Scientist: The target is a bacterial death-on-curing family toxin, the toxic half of a type II toxin-antitoxin pair. The binder is an antibody Fv, a heavy-chain and a light-chain variable domain.
Target sequence: MSSRDSHRWLRHDVVLAVHEAQIAEHGGSTGVRDPGLLESALARAKHAASYTDASVLALAALYALGIIRNHPFVDGNKRTGFVLLELFLDLNGYELDASDSDCYATIVSVASGAMSDDEFTVWVTSHAILRTT
Starting antibody sequence: VH: QVQLVQSGAEVKKPGSSVKVSCKAFGGNFLMLFISWVRQAPGQGLEWMGRILPIYGTANYAQKFQGRVTLIADKSTNTAYMELSSLRSEDTAVYYCAGTNLLTSPRRSYIWGQGTMVTVSS VL: DIQMTQSPSSLSASVGDRVTITCRASQGRIHSRAWYQQKPEKAPKSLIYAATNLASGVPSRFSGSGSGTDFTLTISSLQPEDFATYYCQQRYGFVDTFGGGTKVEIK

The two are predicted to dock like this:
Amino acid sequence: MSSRDSHRWLRHDVVLAVHEAQIAEHGGSTGVRDPGLLESALARAKHAASYTDASVLALAALYALGIIRNHPFVDGNKRTGFVLLELFLDLNGYELDASDSDCYATIVSVASGAMSDDEFTVWVTSHAILRTT
Amino acid sequence: QVQLVQSGAEVKKPGSSVKVSCKAFGGNFLMLFISWVRQAPGQGLEWMGRILPIYGTANYAQKFQGRVTLIADKSTNTAYMELSSLRSEDTAVYYCAGTNLLTSPRRSYIWGQGTMVTVSS
Amino acid sequence: DIQMTQSPSSLSASVGDRVTITCRASQGRIHSRAWYQQKPEKAPKSLIYAATNLASGVPSRFSGSGSGTDFTLTISSLQPEDFATYYCQQRYGFVDTFGGGTKVEIK
Repeated sequence: MSSRDSHRWLRHDVVLAVHEAQIAEHGGSTGVRDPGLLESALARAKHAASYTDASVLALAALYALGIIRNHPFVDGNKRTGFVLLELFLDLNGYELDASDSDCYATIVSVASGAMSDDEFTVWVTSHAILRTT
Repeated sequence: QVQLVQSGAEVKKPGSSVKVSCKAFGGNFLMLFISWVRQAPGQGLEWMGRILPIYGTANYAQKFQGRVTLIADKSTNTAYMELSSLRSEDTAVYYCAGTNLLTSPRRSYIWGQGTMVTVSS
Repeated sequence: DIQMTQSPSSLSASVGDRVTITCRASQGRIHSRAWYQQKPEKAPKSLIYAATNLASGVPSRFSGSGSGTDFTLTISSLQPEDFATYYCQQRYGFVDTFGGGTKVEIK
């Protein structure tokens, strides 16, 4: 049985609020460029949980990759994707143990294709830690 | 920049409960992590727990597990800390402190002004 | 739980002195470390976050550094407004742990 029912998932309204707040903090234009690509990006993690034994850590990576690859927002896709990864980890009892500069370098690397999707997933898995309480 | 404004001082009897409020202004309440930290007279800072208002999820310091409840009310942009079974050693200033999820979970805190809670018979 | 040892518990210094305060954590989380300044009857004020980043409005005479389980706050040239109590903090697994504090007093 997949652990889909035990996971805390990112709601669509939360994803939009994160994007708007990211733009407000860091600049750029708000907005969903392609609603269908947004829905497809958010569906990747739930689909993987339904049909594979993907870990919480792998599912978190899929949130970031979905937003980065599908580019559903006008601006801020990299930043939004990474915040969604961190939020999903937090909701499910994990946090990243990596510096802001390492996180930034990694997200730029995966977005440019210098790091593969699988390499990014390994990076997330290697740097996530389980909450002690 | 967000500002956190706390409820006023309270005097409580041993065995009772206290509920301290922390209202957020000028920012996105739902995107804050809100921590609660207390300081007994002449003592250092002691972390009690934190809450993420957008989901209402909380984590508690082991010392306070079972006695403290953290609540977030998005309709009023207010976080609450409720501490039960009060004892004289719970006399302290209680602070709320917020950090912005969206810029980095490791950014500096914005602190409320503190709420003095005195527990005496 | 992470245990934090902060030293010294107090120090006396003159305006212009270089001041160093240290913390040792039972586990290292360099990018989750912070420093706070507190004056009597006031809320703490953030100085350093994520080990080395200055909080908004904090003068450049403040700096943070660290290696492994040890990390430091340095004030390169102490000013009259810097006499206060300083706390280190480390976050691990969403648990914040504070050091015991260092009171910096006028010599």
Where does the antibody sit?

Colleague: On a greasy patch of helix ringed by acids. Target V14, V18, L87 and L91 form the nonpolar part, with E25, E86, D90, D97 and D100 around it and R131 at one edge. The heavy chain covers most of the helices; the light chain reaches the strand and loop residues from E95 to S99, plus I129 to T132. Residue numbers simply count along each chain. Structures and outcomes alike are computed, not measured: each swap's effect is read from how a structure prediction model rates the interface.

Scientist: First round: heavy-chain R106F / light-chain H31Y, in CDR-H3 and CDR-L1. Is binding stronger or weaker?

Colleague: Weaker, by a large predicted margin, so the baseline stays. Heavy-chain R106 forms salt bridges with target E86 and D100, and light-chain H31 hydrogen-bonds to D97. The model can't place either new side chain with confidence. Phenylalanine has no charge to offer those acids, which probably hurts, but the two swaps can't be separated.

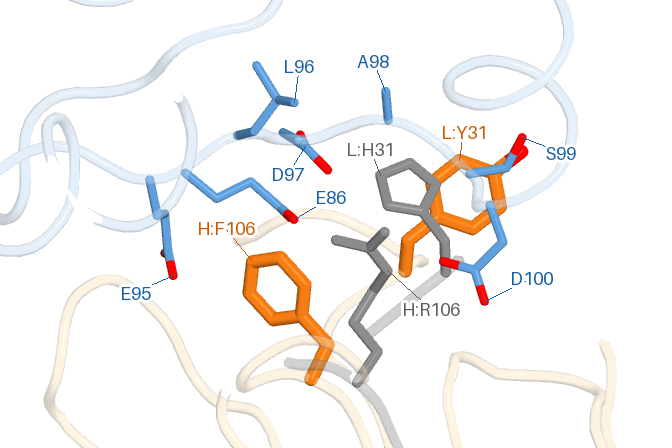
Heavy-chain R106F / light-chain H31Y near target E86, E95, L96, D97, A98, S99 and D100, with the old side chains gray, the new ones orange and the target blue. Only one of the repeated predictions is pictured each time, with dashes for its possible hydrogen bonds; the text follows the consensus of the predictions, so the two can differ.

Scientist: Next, heavy-chain R50H / R106L, in CDR-H2 and CDR-H3. Does it leave binding intact?

Colleague: No, the prediction is badly impaired binding, and the baseline is unchanged. R50 pairs with target D90, though it also sits near the like-charged R131. R106 again starts out paired with E86 and D100. Neither replacement gets a reliable placement. Leucine can't form a salt bridge, a likely part of the cost, though histidine's share is unknown.

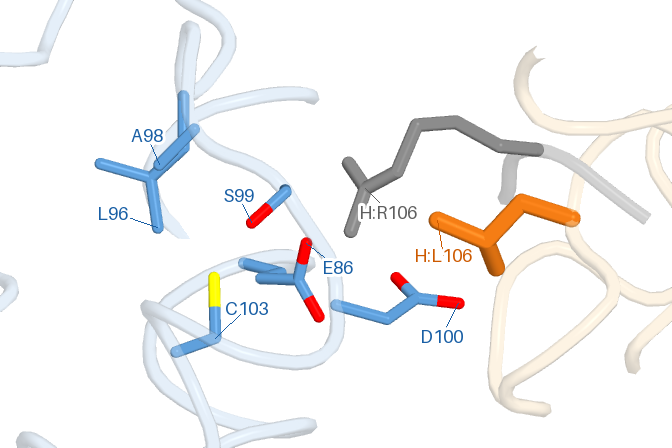
Heavy-chain R106L laid onto the earlier design's pose, with target E86, L96, A98, S99, D100 and C103.

Scientist: Heavy-chain R106M / light-chain R29Y, in CDR-H3 and CDR-L1. Any binding benefit?

Colleague: None; it is a predicted liability, though a less severe one. The baseline holds. Heavy-chain R106 loses its charge once more, and light-chain R29 had been resting against target I129. The new contacts are too uncertain to read. Methionine is long and flexible but uncharged, so the acids probably still go unanswered.

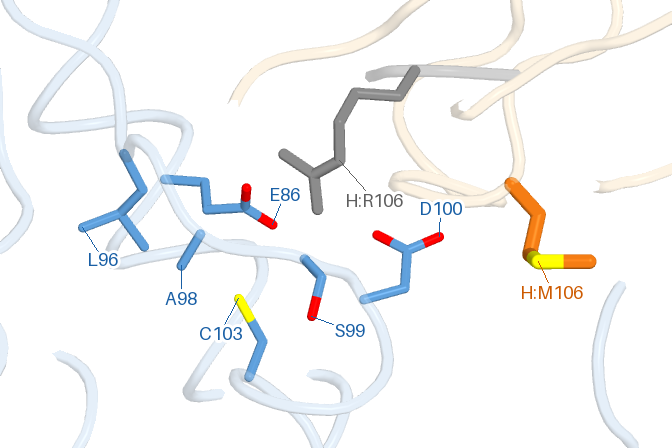
Heavy-chain R106M laid onto the earlier design's pose, with target E86, L96, A98, S99, D100 and C103.

Scientist: Heavy-chain T103R, alone, in CDR-H3. Is the interaction with the target likely to be reinforced?

Colleague: Yes, likely reinforced, and it becomes the baseline. T103 only lay against target E25. R103 keeps that contact and adds a salt bridge, so opposite charge is the plausible reason. Light-chain R29 also picks up a salt bridge with E95 in the new model.

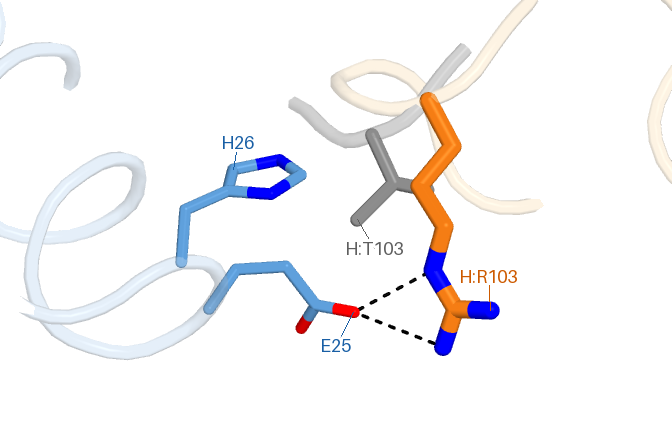
Heavy-chain T103R beside target E25 and H26.

Scientist: On that baseline, heavy-chain R50Y / R107Y, in CDR-H2 and CDR-H3. Stronger or weaker?

Colleague: Much weaker, by prediction, so it is dropped. R50 is paired with target D90 and R107 with D100; the tyrosines have no dependable placement. Two positive charges facing acids are gone, which likely matters, but the round can't say which loss counts more.

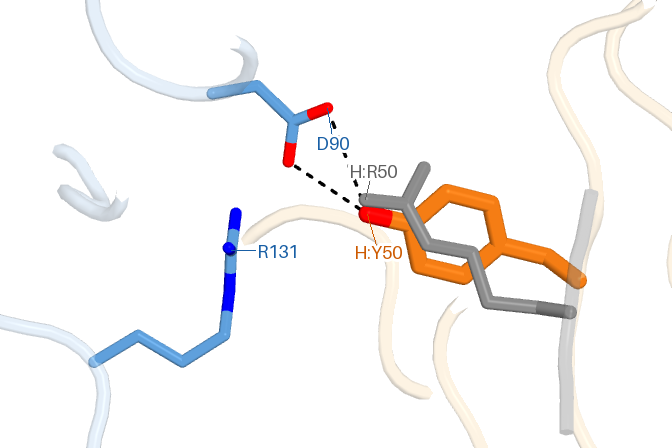
Heavy-chain R50Y near target D90 and R131.

Scientist: Heavy-chain Y55K / light-chain G93N, in CDR-H2 and CDR-L3. Does binding stay intact?

Colleague: No, it is predicted to suffer heavily, and the baseline stands. Heavy-chain Y55 lies against target L10, R11, V14, L87 and L91, and its side chain hydrogen-bonds to the backbone of W9 and R11. Light-chain G93 makes only slight contact with E95 and R131. The new poses are unclear. A lysine charge probably suits that nonpolar pocket poorly, though asparagine may contribute.

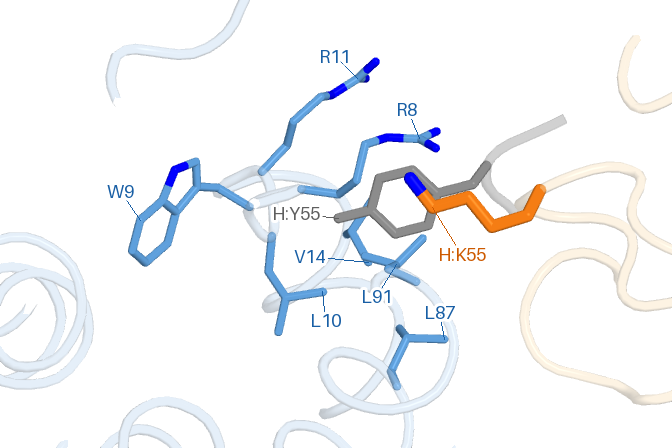
Heavy-chain Y55K near target R8, W9, L10, R11, V14, L87 and L91.

Scientist: Heavy-chain I54K / N100R, in CDR-H2 and CDR-H3. Any benefit?

Colleague: No, a serious predicted liability, and it isn't kept. I54 nestles against target V14, while N100 just grazes E25. Neither new side chain is placed confidently. Putting a charge where isoleucine met valine is a likely problem; whether R100 helps or harms can't be told.

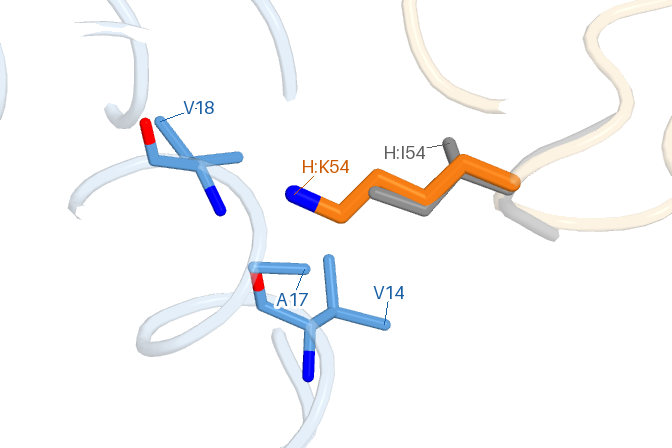
Heavy-chain I54K laid onto the earlier design's pose, with target V14, A17 and V18.

Scientist: Light-chain G93A / F94Q, neighbors in CDR-L3. Is the interaction likely to be reinforced?

Colleague: Yes, the prediction improves, and both swaps enter the baseline. F94 was lying against target D90, G93 and R131. Q94 hydrogen-bonds to D90 and R131 instead, and to the backbone of D90 and Y94. A93 gains a hydrogen bond from its own backbone to E95 and touches R131 and T132. A polar side chain plausibly suits this charged edge better than a phenyl ring, but the credit is shared.

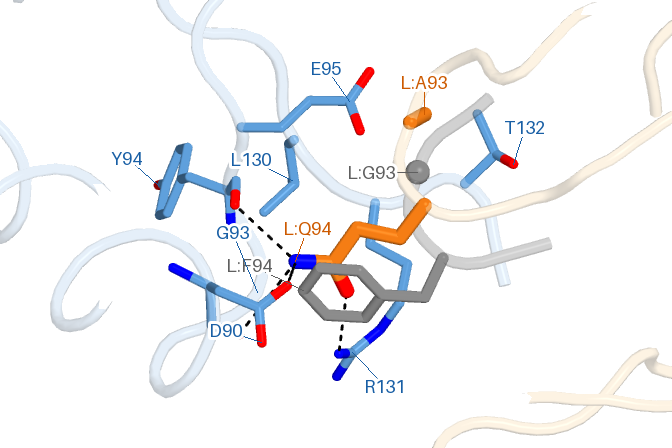
Light-chain G93A / F94Q near target D90, G93, Y94, E95, L130, R131 and T132.

Scientist: Heavy-chain R50K, alone, in CDR-H2. Stronger or weaker?

Colleague: Weaker, the model predicts, so arginine stays. The surprise is that K50 keeps the salt bridge with target D90. What disappears lies elsewhere: heavy-chain L102 leaves Q22, and light-chain R29 and R91 lose their salt bridges with E95. Charge alone evidently isn't enough here, and the contacts don't show why.

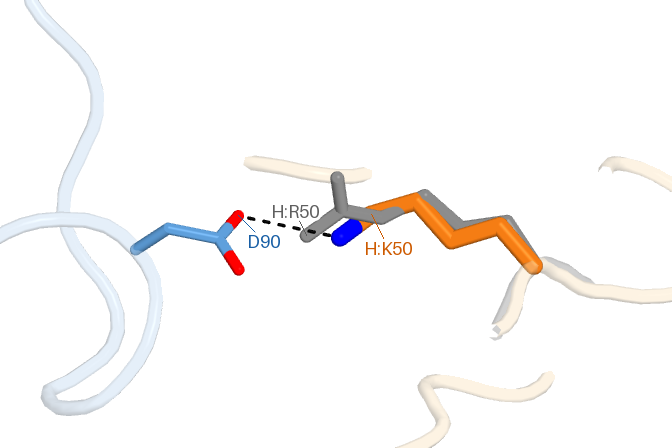
Heavy-chain R50K beside target D90.

Scientist: Heavy-chain R50Q / light-chain Y92P, in CDR-H2 and CDR-L3. Does that leave binding intact?

Colleague: No, far from it, according to the prediction, and the baseline remains. Heavy-chain Q50 has no steady contact, where R50 was paired with target D90. Light-chain P92 only brushes R131, where Y92 lay against I129. The whole pose shifts, too. Losing the charge at position 50 probably contributes, but the proline can't be cleared.

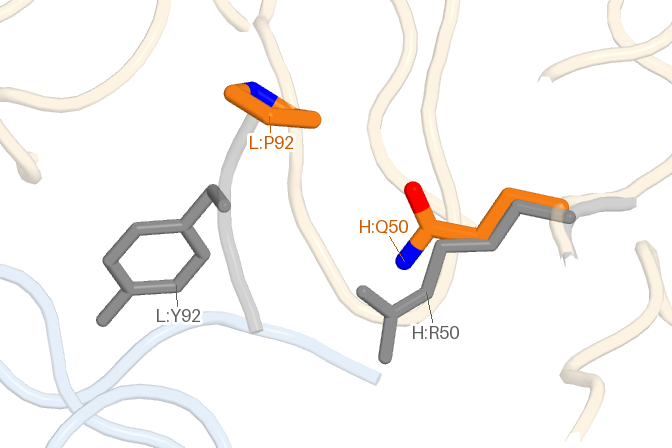
Heavy-chain R50Q / light-chain Y92P, with the old binder laid onto the new pose and no target residue close enough to be drawn.

Scientist: Light-chain R29S / A55Q, in CDR-L1 and CDR-L2. Any benefit?

Colleague: Yes, a predicted benefit, and both are carried forward. Yet the local contacts don't explain it. R29 had salt bridges with target E95 and D97; S29 keeps just a hydrogen bond to D97, and position 55 touches nothing steadily before or after. Elsewhere, heavy-chain L101 reaches V83, the backbone of heavy-chain L102 bonds to H26, and light-chain H31 bonds to the backbone of S99, while light-chain R91 loses E95.

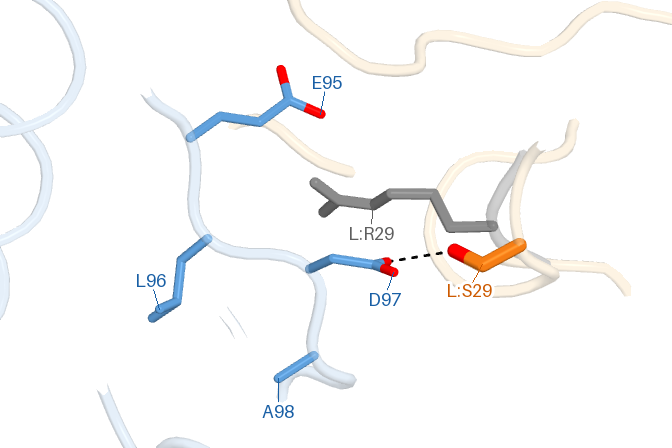
Light-chain R29S near target E95, L96, D97 and A98.

Scientist: Heavy-chain Y55V, alone, in CDR-H2. Is the interaction likely to be reinforced?

Colleague: No, likely left about as it is, so Y55 stays. V55 touches only target L91, giving up R11, V14 and L87. But heavy-chain I54 now reaches L87, and T57 contacts L91 and hydrogen-bonds to D90. Those neighbors may make up for the smaller side chain, which is at least nonpolar like its surroundings.

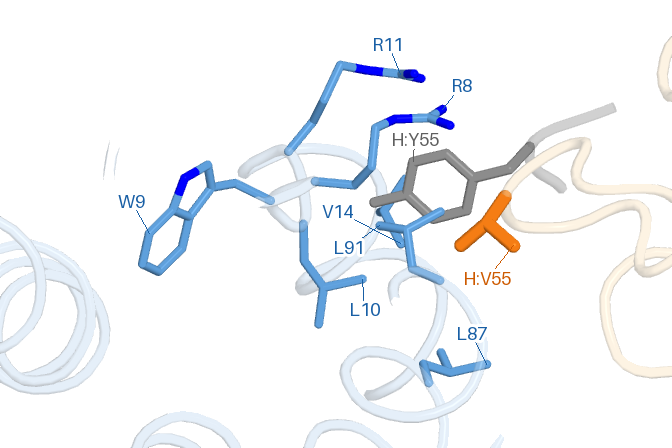
Heavy-chain Y55V near target R8, W9, L10, R11, V14, L87 and L91.

Scientist: Heavy-chain S104N / light-chain H31N, in CDR-H3 and CDR-L1. Stronger or weaker?

Colleague: Weaker, by prediction, and not adopted. Heavy-chain S104 had a hydrogen bond to target D100; N104 has no steady contact. Light-chain H31 touched D97, A98 and S99, while the smaller N31 keeps only S99. Lost contact at both places is a reasonable explanation, with no way to divide the blame.

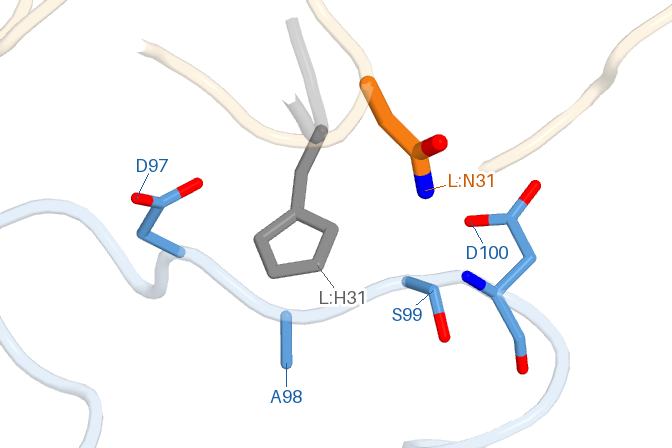
Light-chain H31N near target D97, A98, S99 and D100.

Scientist: Heavy-chain N59Y / light-chain Q94R, in CDR-H2 and CDR-L3. Does binding stay intact?

Colleague: Yes, it is predicted to be essentially untouched, so the baseline isn't replaced. Heavy-chain Y59 still lies against target R131 but trades its hydrogen bond there for one to the backbone of T132. Light-chain R94 gains a salt bridge with D90 while sitting close to the like-charged R131. Those two effects may roughly cancel.

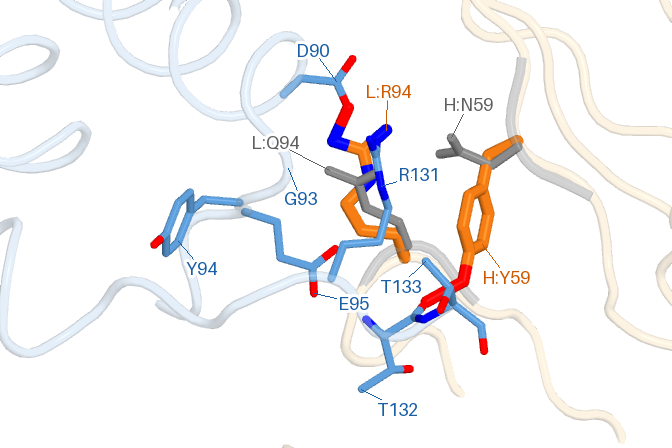
Heavy-chain N59Y / light-chain Q94R near target D90, G93, Y94, E95, R131, T132 and T133.

Scientist: So which design ends up on top?

Colleague: The one carrying heavy-chain T103R and light-chain R29S, A55Q, G93A and F94Q. It is predicted to be far better than the start, with a confidently modelled interface. Whether it really binds is unknown.
Final antibody sequence: VH: QVQLVQSGAEVKKPGSSVKVSCKAFGGNFLMLFISWVRQAPGQGLEWMGRILPIYGTANYAQKFQGRVTLIADKSTNTAYMELSSLRSEDTAVYYCAGTNLLRSPRRSYIWGQGTMVTVSS VL: DIQMTQSPSSLSASVGDRVTITCRASQGSIHSRAWYQQKPEKAPKSLIYAATNLQSGVPSRFSGSGSGTDFTLTISSLQPEDFATYYCQQRYAQVDTFGGGTKVEIK

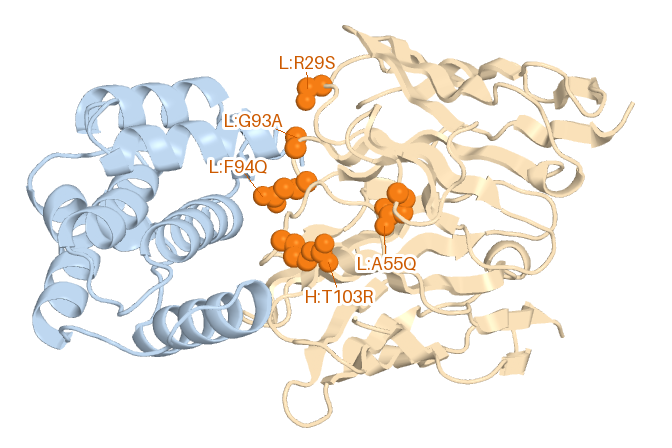
The whole final complex, with the target pale blue, the binder pale orange and the side chains that differ from the start shown as orange spheres.

Scientist: What does this target want from a binder?

Colleague: The predictions favor positive charge facing the acids and nonpolar side chains over the helices. On the heavy chain, that means arginine at 103 for target E25, at 50 for D90, and at 106 for E86 and D100. R50 looks strict, since even lysine is predicted weaker. Every uncharged swap at 106 scores worse, though always alongside a second change. R107 may help with D100, but it was only tested together with R50.

For the greasy patch, keep heavy-chain I54 against V14 and something nonpolar at 55: tyrosine and valine come out about equal, while lysine at either position falls in a much weaker pair. M31, L101 and L102 also cover nonpolar helix surface, but were never varied. S104, small and polar, suits D100, with the doubt that its one test was paired.

On the light chain, favor a polar residue at 94, where glutamine meets both D90 and R131, and alanine at 93. Keep H31 by D97 to S99 and Y92 on I129, though both were tested only in pairs. Serine at 29 does well for reasons the contacts leave open.

Avoid stripping charge from the arginines that face acids, and avoid placing lysine against the nonpolar helices. And don't count salt bridges alone: R50K keeps its own and still loses ground.